Designing a nanobody against an MmcQ-like protein

The site on this MmcQ-like protein poses a mixed chemical problem. It is largely helical, and its exposed leucines and methionine lie among acidic, basic and polar side chains. A binder has to cover the greasy parts while accommodating charged groups that are otherwise comfortable in water.

Target sequence: MLTEERFCKLALGFPEAVQSGHFDVTDFRVRGKIFATLRPKDGRAVVKLSPDEQRLLMETAAGQFEPIPGSWGQRGWTRVVLDMADEASVRHAMAMGWRSVAPKTLLQAAP

Starting nanobody (VHH) sequence: QVQLVESGGGLVQAGGSLRLSCAASGYTGDIALVGWFRQAPGKEREGVAAMFLEDDNTLYADSVKGRFTISRDKGKNTVYLQMDSLKPEDTATYYCAALTDYTDNPGDFQWGQGTQVTVSS

Predicted starting complex, target first:
């Protein structure tokens, strides 16, 4: 089980991560690109994964991750089921998302 | 780019064991994750196990928990899948896959060629 507060704290822990938002959706970005989102009204937490990453986590961390509906889910945008998720799995998923959108120069500088 | 070679597949009786190896060569420096997938004829490829190399955290599909163990040999750039208590439904082609930061398409896996595992009853 992961709280929305911990989800936000994890997301903001990545290099150059910033919190942004529009309407009632919070997003977490690196250099303008979104790697995670949270909608507090209904607790929808989402991380950006590739389709292969999504498949792996859905199958090896069963119950913690599911694709969002429609073509966005098919492209790898993945809901984190906060009530079932453990923090380590979510941190790894966020890291995948962050690495997928971070510029190469930042990846080379990251420990 | 990293190159992956699976080995250790074969024919085994139900209840038996096999150990699959995934040897990485070429550029291996920033492999973040190694995963094992399998695909049975007529079915979609499915995830079986994963290891995150920064902290050795492991994950398993429910169908293999307690029977399969993923491990690594840091000195040989090799990841293993120990498969115990094998069942006929474990019959599939097994693929290892690596996630690296060094591709033009971050998030894409580099795949091995696959090794066949056949479990007879």
């Amino acid at each position: 089980m992961l709280t929305e507060e911990r989800f936000c704290k994890l997301a903001l822990g990545f290099p150059e991560a910033v919190q942004s938002g529009h309407f009632d959706v919070t997003d977490f970005r690196v250099r303008g690109k979104i790697f995670a989102t949270l909608r507090p009204k209904d607790g929808r937490a989402v991380v950006k994964l590739s389709p292969d990453e999504q498949r792996l986590l859905m199958e090896t961390a069963a119950g913690q991750f599911e694709p969002i509906p429609g073509s966005w889910g098919q492209r790898g945008w993945t809901r984190v089921v906060l009530d079932m998720a453990d923090e380590a799995s979510v941190r790894h998923a966020m890291a995948m998302g962050w690495r997928s959108v971070a510029p190469k120069t930042l990846l080379q500088a990251a420990p | 780019q990293v190159q992956l070679v699976e080995s250790g597949g074969g024919l085994v009786q139900a209840g038996g064991s096999l150990r699959l190896s995934c040897a990485a060569s070429g550029y291996t420096g920033d492999i973040a994750l190694v995963g094992w997938f399998r695909q049975a004829p007529g079915k979609e490829r499915e995830g079986v196990a994963a290891m995150f190399l920064e902290d050795d955290n492991t994950l398993y599909a429910d169908s293999v928990k307690g029977r399969f163990t993923i491990s690594r040999d840091k000195g040989k750039n090799t990841v293993y899948l120990q498969m115990d208590s094998l069942k006929p439904e474990d019959t599939a082609t097994y693929y290892c896959a690596a996630l690296t930061d060094y591709t033009d398409n971050p998030g894409d896996f580099q795949w091995g060629q696959g090794t066949q595992v056949t479990v007879s009853s």

Every structure and every verdict on binding here comes from computation, not from experiment. Residues are numbered sequentially along each chain, with no antibody numbering scheme.

In the starting model, the binder's L33, F37, A50 and F109 gather around the target's L56. CDR2 lies against the target's T60, A61, R91, H92 and M96, while CDR3 reaches from the target's D52 and E53 across to R99 and K104. Each trial mutates the binder and is compared with the working design, the best one so far.

What does Y102F do in CDR3? The mutant scores about level with the starting design, which remains the working design. The tyrosine has no lasting contact with the target, whereas the phenylalanine rests against the target's Q108, and the binder's L33 picks up the target's M96. These added contacts bring no clear benefit.

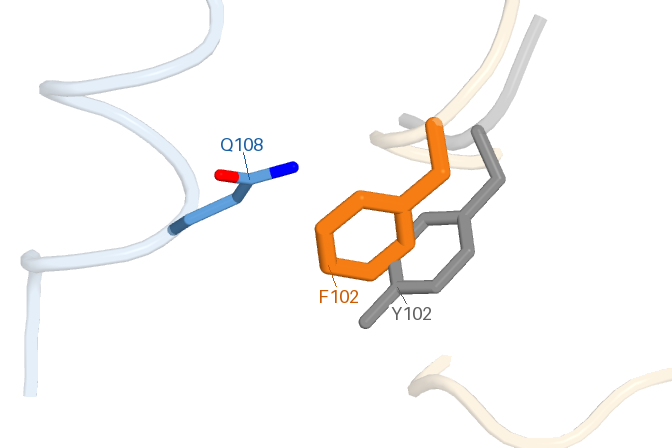
Y102F near the target's Q108, with the old side chain in gray, the new one in orange and target residues in blue. These views use one predicted model apiece and draw its polar contacts as dashes; the description keeps to bonds found in a majority of the models.

How does CDR2 respond to D55Y? Predicted affinity decreases, and the mutation is dropped. The aspartate forms a salt bridge with the target's R91 and a hydrogen bond with its H92. A large neutral ring cannot supply that charge pairing, but the mutant cannot be placed reliably on the target, so the structural cause is uncertain.

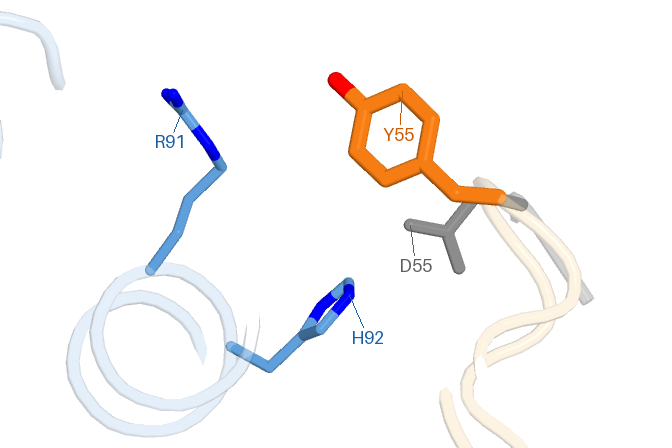
D55Y with the target's R91 and H92.

What happens when D101T removes a charge from CDR3? The mutant is a better predicted binder and becomes the working design. The aspartate both lies against the target's R99 and forms a salt bridge with it, while threonine keeps only the packing. An exposed salt bridge may repay little of the cost of stripping water from a carboxylate, which could favor a small neutral residue here.

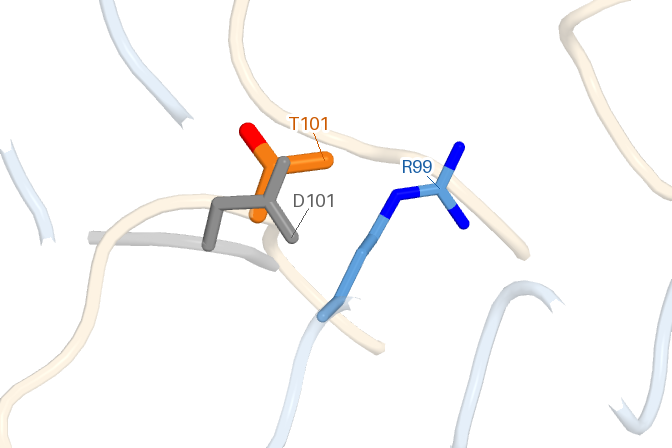
D101T beside the target's R99.

What comes of A32Y in CDR1? Predicted affinity increases greatly, and the mutation is carried forward. Alanine only grazes the target's R99, but tyrosine lies against it and forms a hydrogen bond with the target's E53. The binder's T101 also gains the target's L107, although the binder's L99 loses the target's M96. The larger side chain probably fills space that alanine leaves empty.

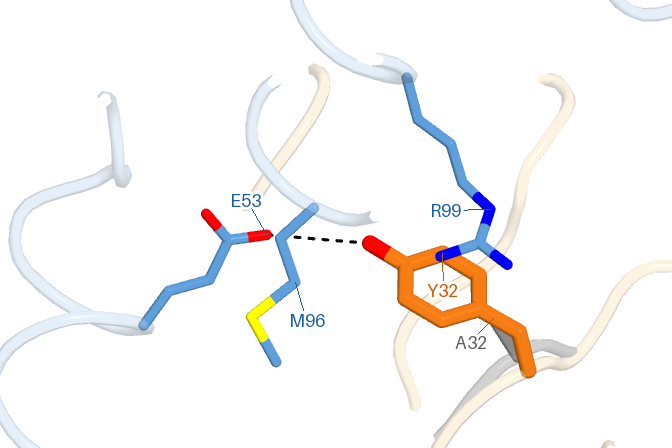
A32Y among the target's E53, M96 and R99.

How do D55S in CDR2 and Y102D in CDR3 fare together? The pair scores below the working design and is discarded. Serine preserves the aspartate's hydrogen bond to the target's H92. Y102, which by now lies against the target's L107 and Q108, gives way to an aspartate with no stable contact, and the binder's T101 loses L107 too. That lost packing is a plausible cause, though neither mutation is tested alone.

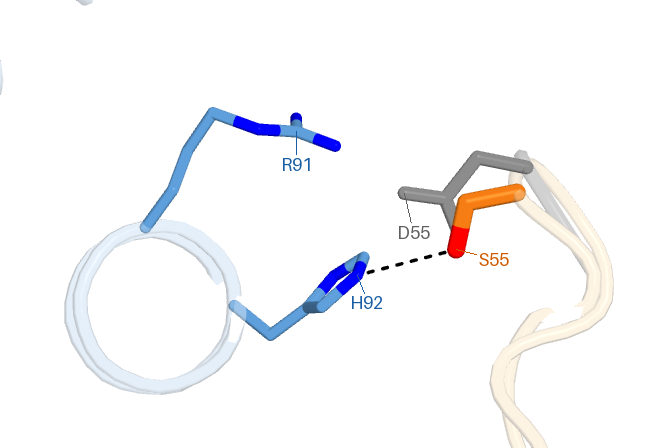
D55S, one of the paired mutations, with the target's R91 and H92.

What does Y102F do now that Y32 and T101 are in place? Predicted affinity is essentially unchanged, so tyrosine stays. Both rings cover the target's L107 and Q108, which suggests that the hydroxyl adds little.

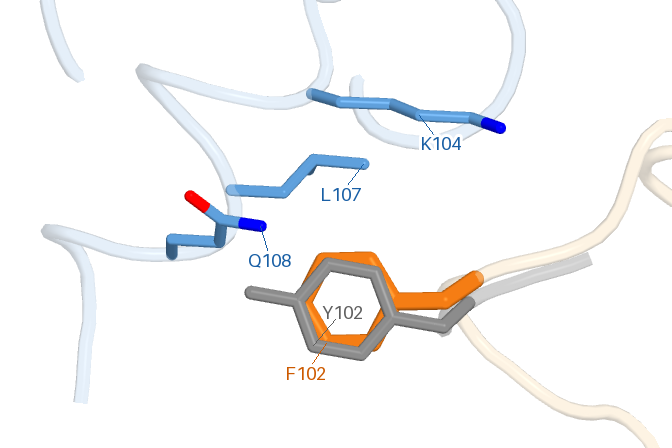
Y102F near the target's K104, L107 and Q108.

What is the effect of T101L in CDR3? It gives a poorer predicted binder, and threonine is retained. Threonine touches the target's L107, whereas leucine settles against the target's R99 instead. A new backbone hydrogen bond from the binder's R45 to the target's R55 does not make up the difference. With both aspartate and leucine behind threonine, this position seems to prefer a side chain that is compact as well as neutral.

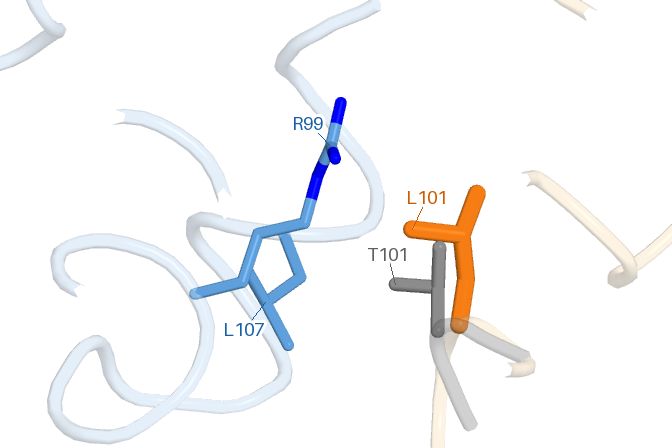
T101L with the target's R99 and L107.

Where does F52V in CDR2 leave the design? It scores far below the working design and is rejected. Phenylalanine spans the target's H92 and M96, but valine reaches only H92. The binder shifts on the target, its L59 losing the target's A61 and its Y102 losing the target's Q108. The ring appears to help seat the whole nanobody.

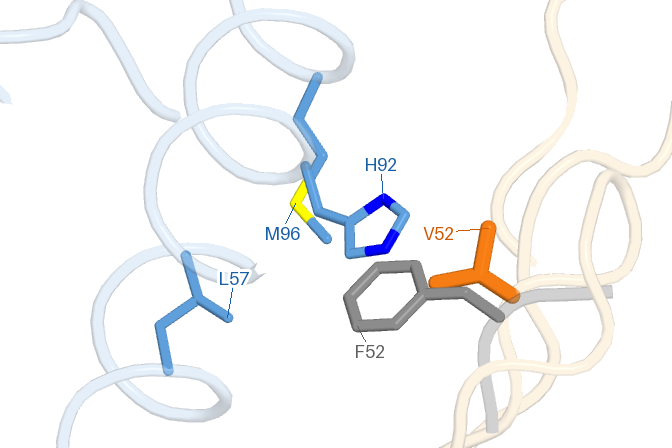
F52V near the target's L57, H92 and M96.

What follows from pairing L59T in CDR2 with Y102G in CDR3? Predicted affinity decreases sharply, and neither is kept. Leucine covers the target's T60 and A61, while threonine touches and hydrogen-bonds to T60 alone. Glycine merely brushes the target's K104 and L107, where tyrosine lies against L107 and Q108.

Elsewhere, the binder's G47 loses its backbone hydrogen bond to the target's E59 and the binder's T101 leaves L107, although the binder's R45 gains a backbone bond to the target's R55. Shrinking both side chains probably sacrifices too much packing, but their shares cannot be separated.

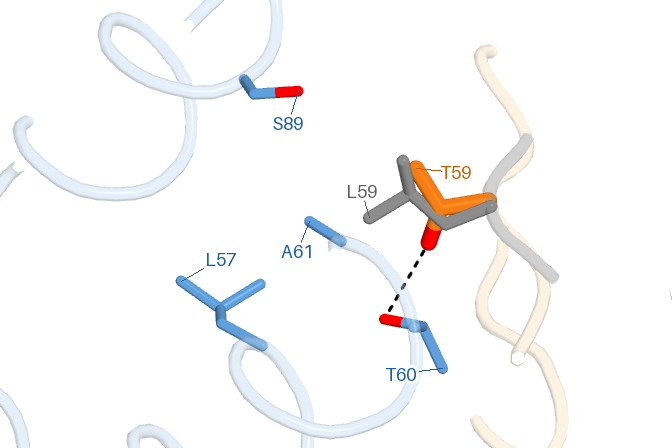
L59T, one of the paired mutations, near the target's L57, T60, A61 and S89.

How does the charge reversal D108K in CDR3 turn out? It scores above the working design and takes its place. The aspartate sits close to the target's D52, putting negative charges side by side. Lysine makes only glancing contact with D52, so the gain more likely reflects relief from repulsion than a new salt bridge.

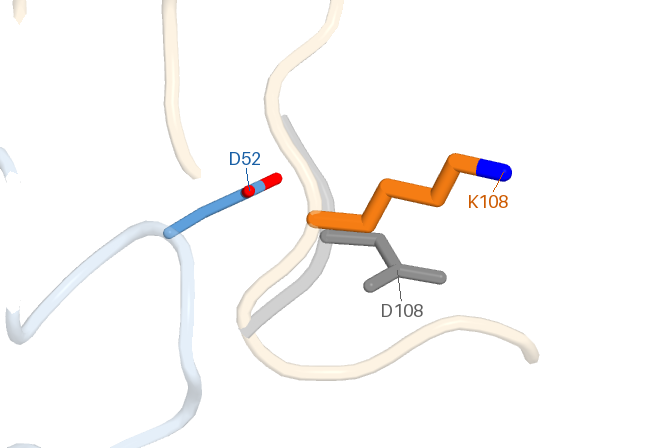
D108K beside the target's D52.

What changes with Y32F in CDR1? The mutant is a comparable predicted binder, and the working design keeps its tyrosine. Phenylalanine gives up the hydrogen bond to the target's E53, stays against the target's R99 and adds M96. The hydrogen bond therefore looks dispensable when packing is maintained.

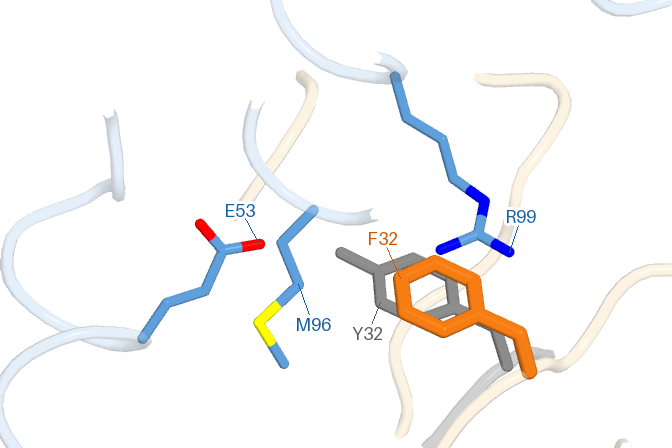
Y32F with the target's E53, M96 and R99.

And if Y32F is combined with D55N in CDR2? Predicted affinity decreases, so the pair is set aside. F32 keeps the target's R99 without the bond to E53. Asparagine hardly reaches the target's H92, whereas aspartate hydrogen-bonds to it and forms a salt bridge with the target's R91.

The binder's N57 gains a hydrogen bond to H92, but its E54, L59 and Y60 lose their links to the target's R91, A61 and T60, respectively. Since Y32F alone makes little difference to this same design, D55N is the likely cause, perhaps by loosening CDR2.

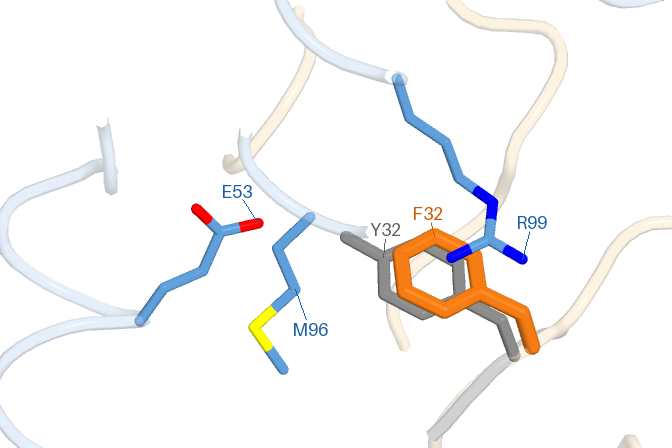
Y32F, here paired with D55N, near the target's E53, M96 and R99.

What does the polar substitution F52Q do in CDR2? It makes a much poorer predicted binder and is not adopted. Like valine, glutamine keeps the target's H92 and loses M96. The binder's E54 and D55 lose their salt bridges to the target's R91, and D55 also loses its hydrogen bond to H92. New contacts from the binder's L33, L59 and F109 do not compensate. Both replacements suggest that this spot needs a broad hydrophobic face.

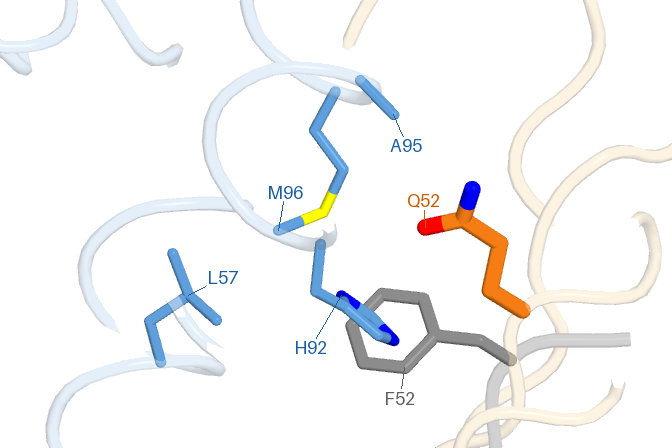
F52Q among the target's L57, H92, A95 and M96.

How does F109L in CDR3 compare? It scores about even with the working design, so phenylalanine remains. The ring touches the target's D52 and L56, while leucine keeps D52, adds a backbone hydrogen bond to it and lets go of L56. The loss and gain may roughly cancel.

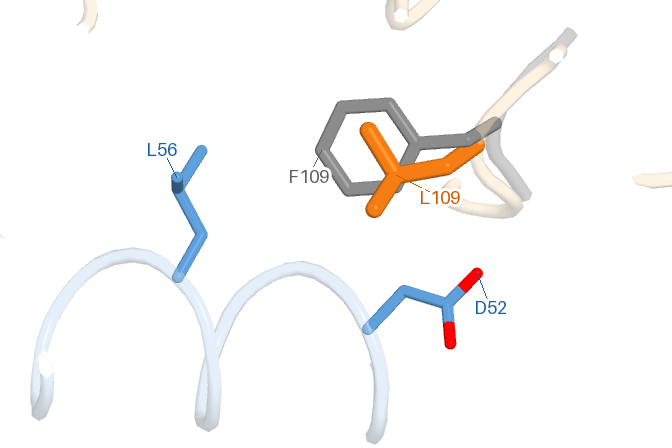
F109L with the target's D52 and L56.

What about Y102H in CDR3? Predicted affinity holds steady, and the working design stands. Tyrosine here lies against the target's Q108 and hydrogen-bonds to it, whereas histidine only skims the target's L107. The binder's T101 trades L107 for the target's R99. The tyrosine's contacts apparently contribute little in this design.

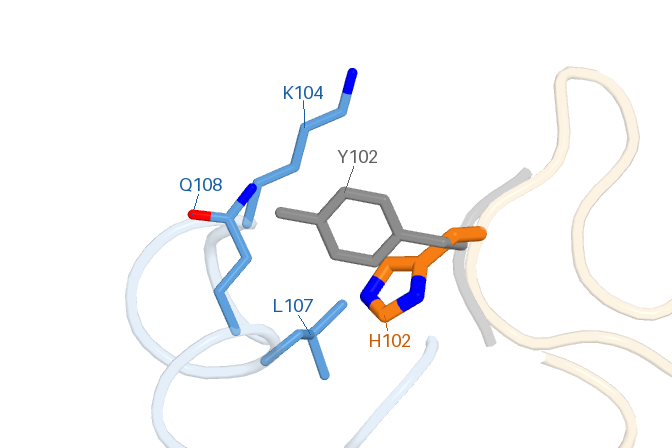
Y102H near the target's K104, L107 and Q108.

What happens with a positive charge there, in Y102R? This too scores about the same and is not carried forward. Arginine retains only a faint contact with the target's Q108. The binder's T101 loses the target's L107, while the binder's F109 gains a backbone hydrogen bond to the target's D52. Position 102 seems to accept quite different large side chains.

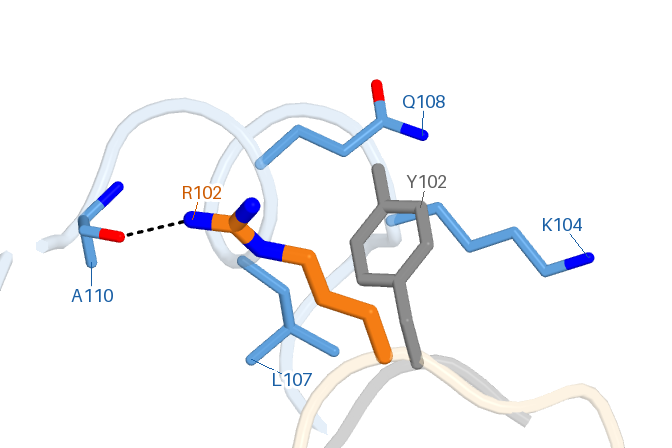
Y102R near the target's K104, L107, Q108 and A110.

What results from N57F in CDR2 together with Y102F in CDR3? Predicted affinity increases, and both mutations enter the working design. Asparagine touches only the target's H92, but F57 extends over its A88 and S89 as well. F102 exchanges the hydrogen bond to the target's Q108 for packing on both L107 and Q108.

The binder's D55, T101 and F109 gain contacts with the target's H92, R99 and D52, respectively, while the binder's E54 loses its salt bridge to the target's R91. Y102F alone is neutral in earlier designs, which hints at the wider coverage by F57, but only the pair is shown to help.

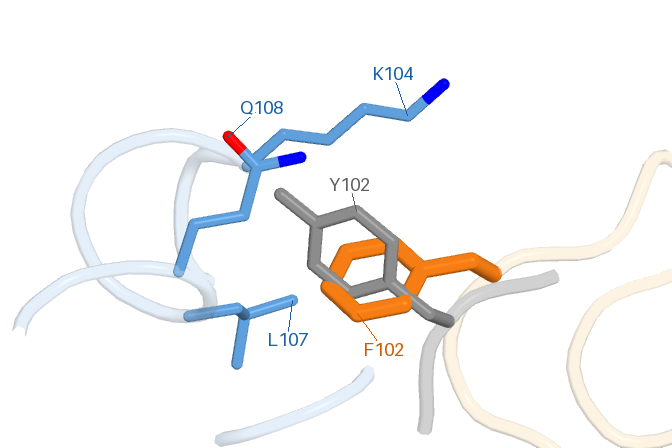
Y102F, here paired with N57F, near the target's K104, L107 and Q108.

How does Y32L in CDR1 perform? It is a similar predicted binder, and tyrosine is kept. Leucine still lies against the target's R99 but lacks the hydrogen bond to E53 and the contact with M96. The binder's T101 loses the target's R99 and L107, and its F102 loses L107. The contacts do not explain why these losses cost so little. Still, tyrosine, phenylalanine and leucine all reach R99, so bulk there is probably what alanine lacks.

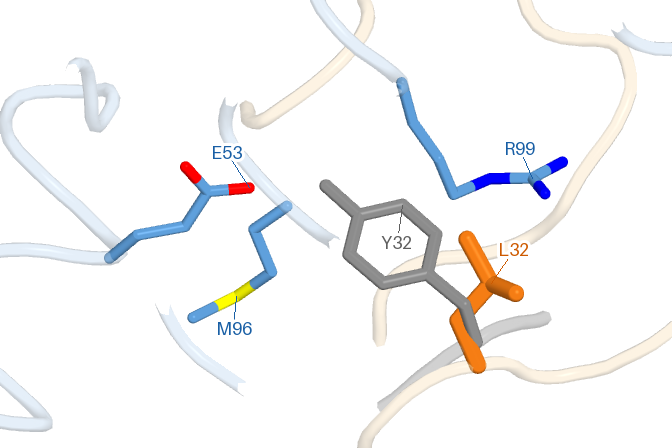
Y32L with the target's E53, M96 and R99.

What does F57Y do in CDR2? Predicted affinity stays about the same, and phenylalanine remains. Tyrosine covers the same target residues, A88, S89 and H92, and adds hydrogen bonds to the target's D86 and S89. The binder's E54 regains its salt bridge to the target's R91, while the binder's D55 stops packing against H92. The new polar bonds may do little more than replace bonds to water.

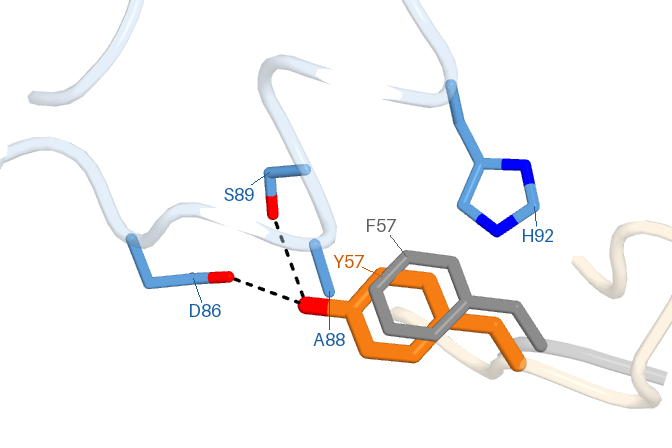
F57Y among the target's D86, A88, S89 and H92.

The best design overall carries A32Y, N57F, D101T, Y102F and D108K. It scores far above the starting nanobody, and its interface is predicted with confidence.

Final sequence: QVQLVESGGGLVQAGGSLRLSCAASGYTGDIYLVGWFRQAPGKEREGVAAMFLEDDFTLYADSVKGRFTISRDKGKNTVYLQMDSLKPEDTATYYCAALTTFTDNPGKFQWGQGTQVTVSS

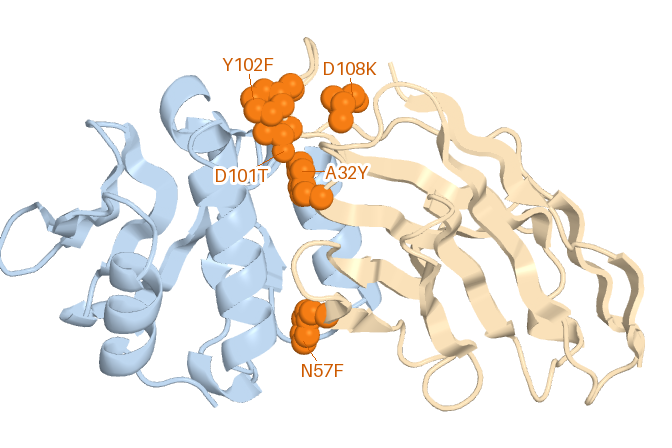
The whole final complex, with the target in pale blue, the binder in pale orange and the side chains that differ from the start as orange spheres.

For this target, the predictions favor well-placed packing over additional hydrogen bonds. The binder's F52 against the target's H92 and M96 is the clearest requirement, along with a bulky residue at binder position 32, whether tyrosine, phenylalanine or leucine, against the target's R99. They also favor aspartate at binder position 55 by the target's H92, a compact neutral threonine at 101, and lysine rather than aspartate at 108 near the target's D52. Either phenylalanine or tyrosine at binder position 57 covers the target's A88, S89 and H92.

The binder's L33, F37 and A50 surround the target's L56, and its L59 covers the target's T60 and A61, although none of these is tested alone. Binder position 109 accepts leucine, and 102 accepts several large side chains. The predictions argue against a small or polar residue at 52, tyrosine or probably asparagine at 55, leucine at 101, and shrinking 59 and 102 together.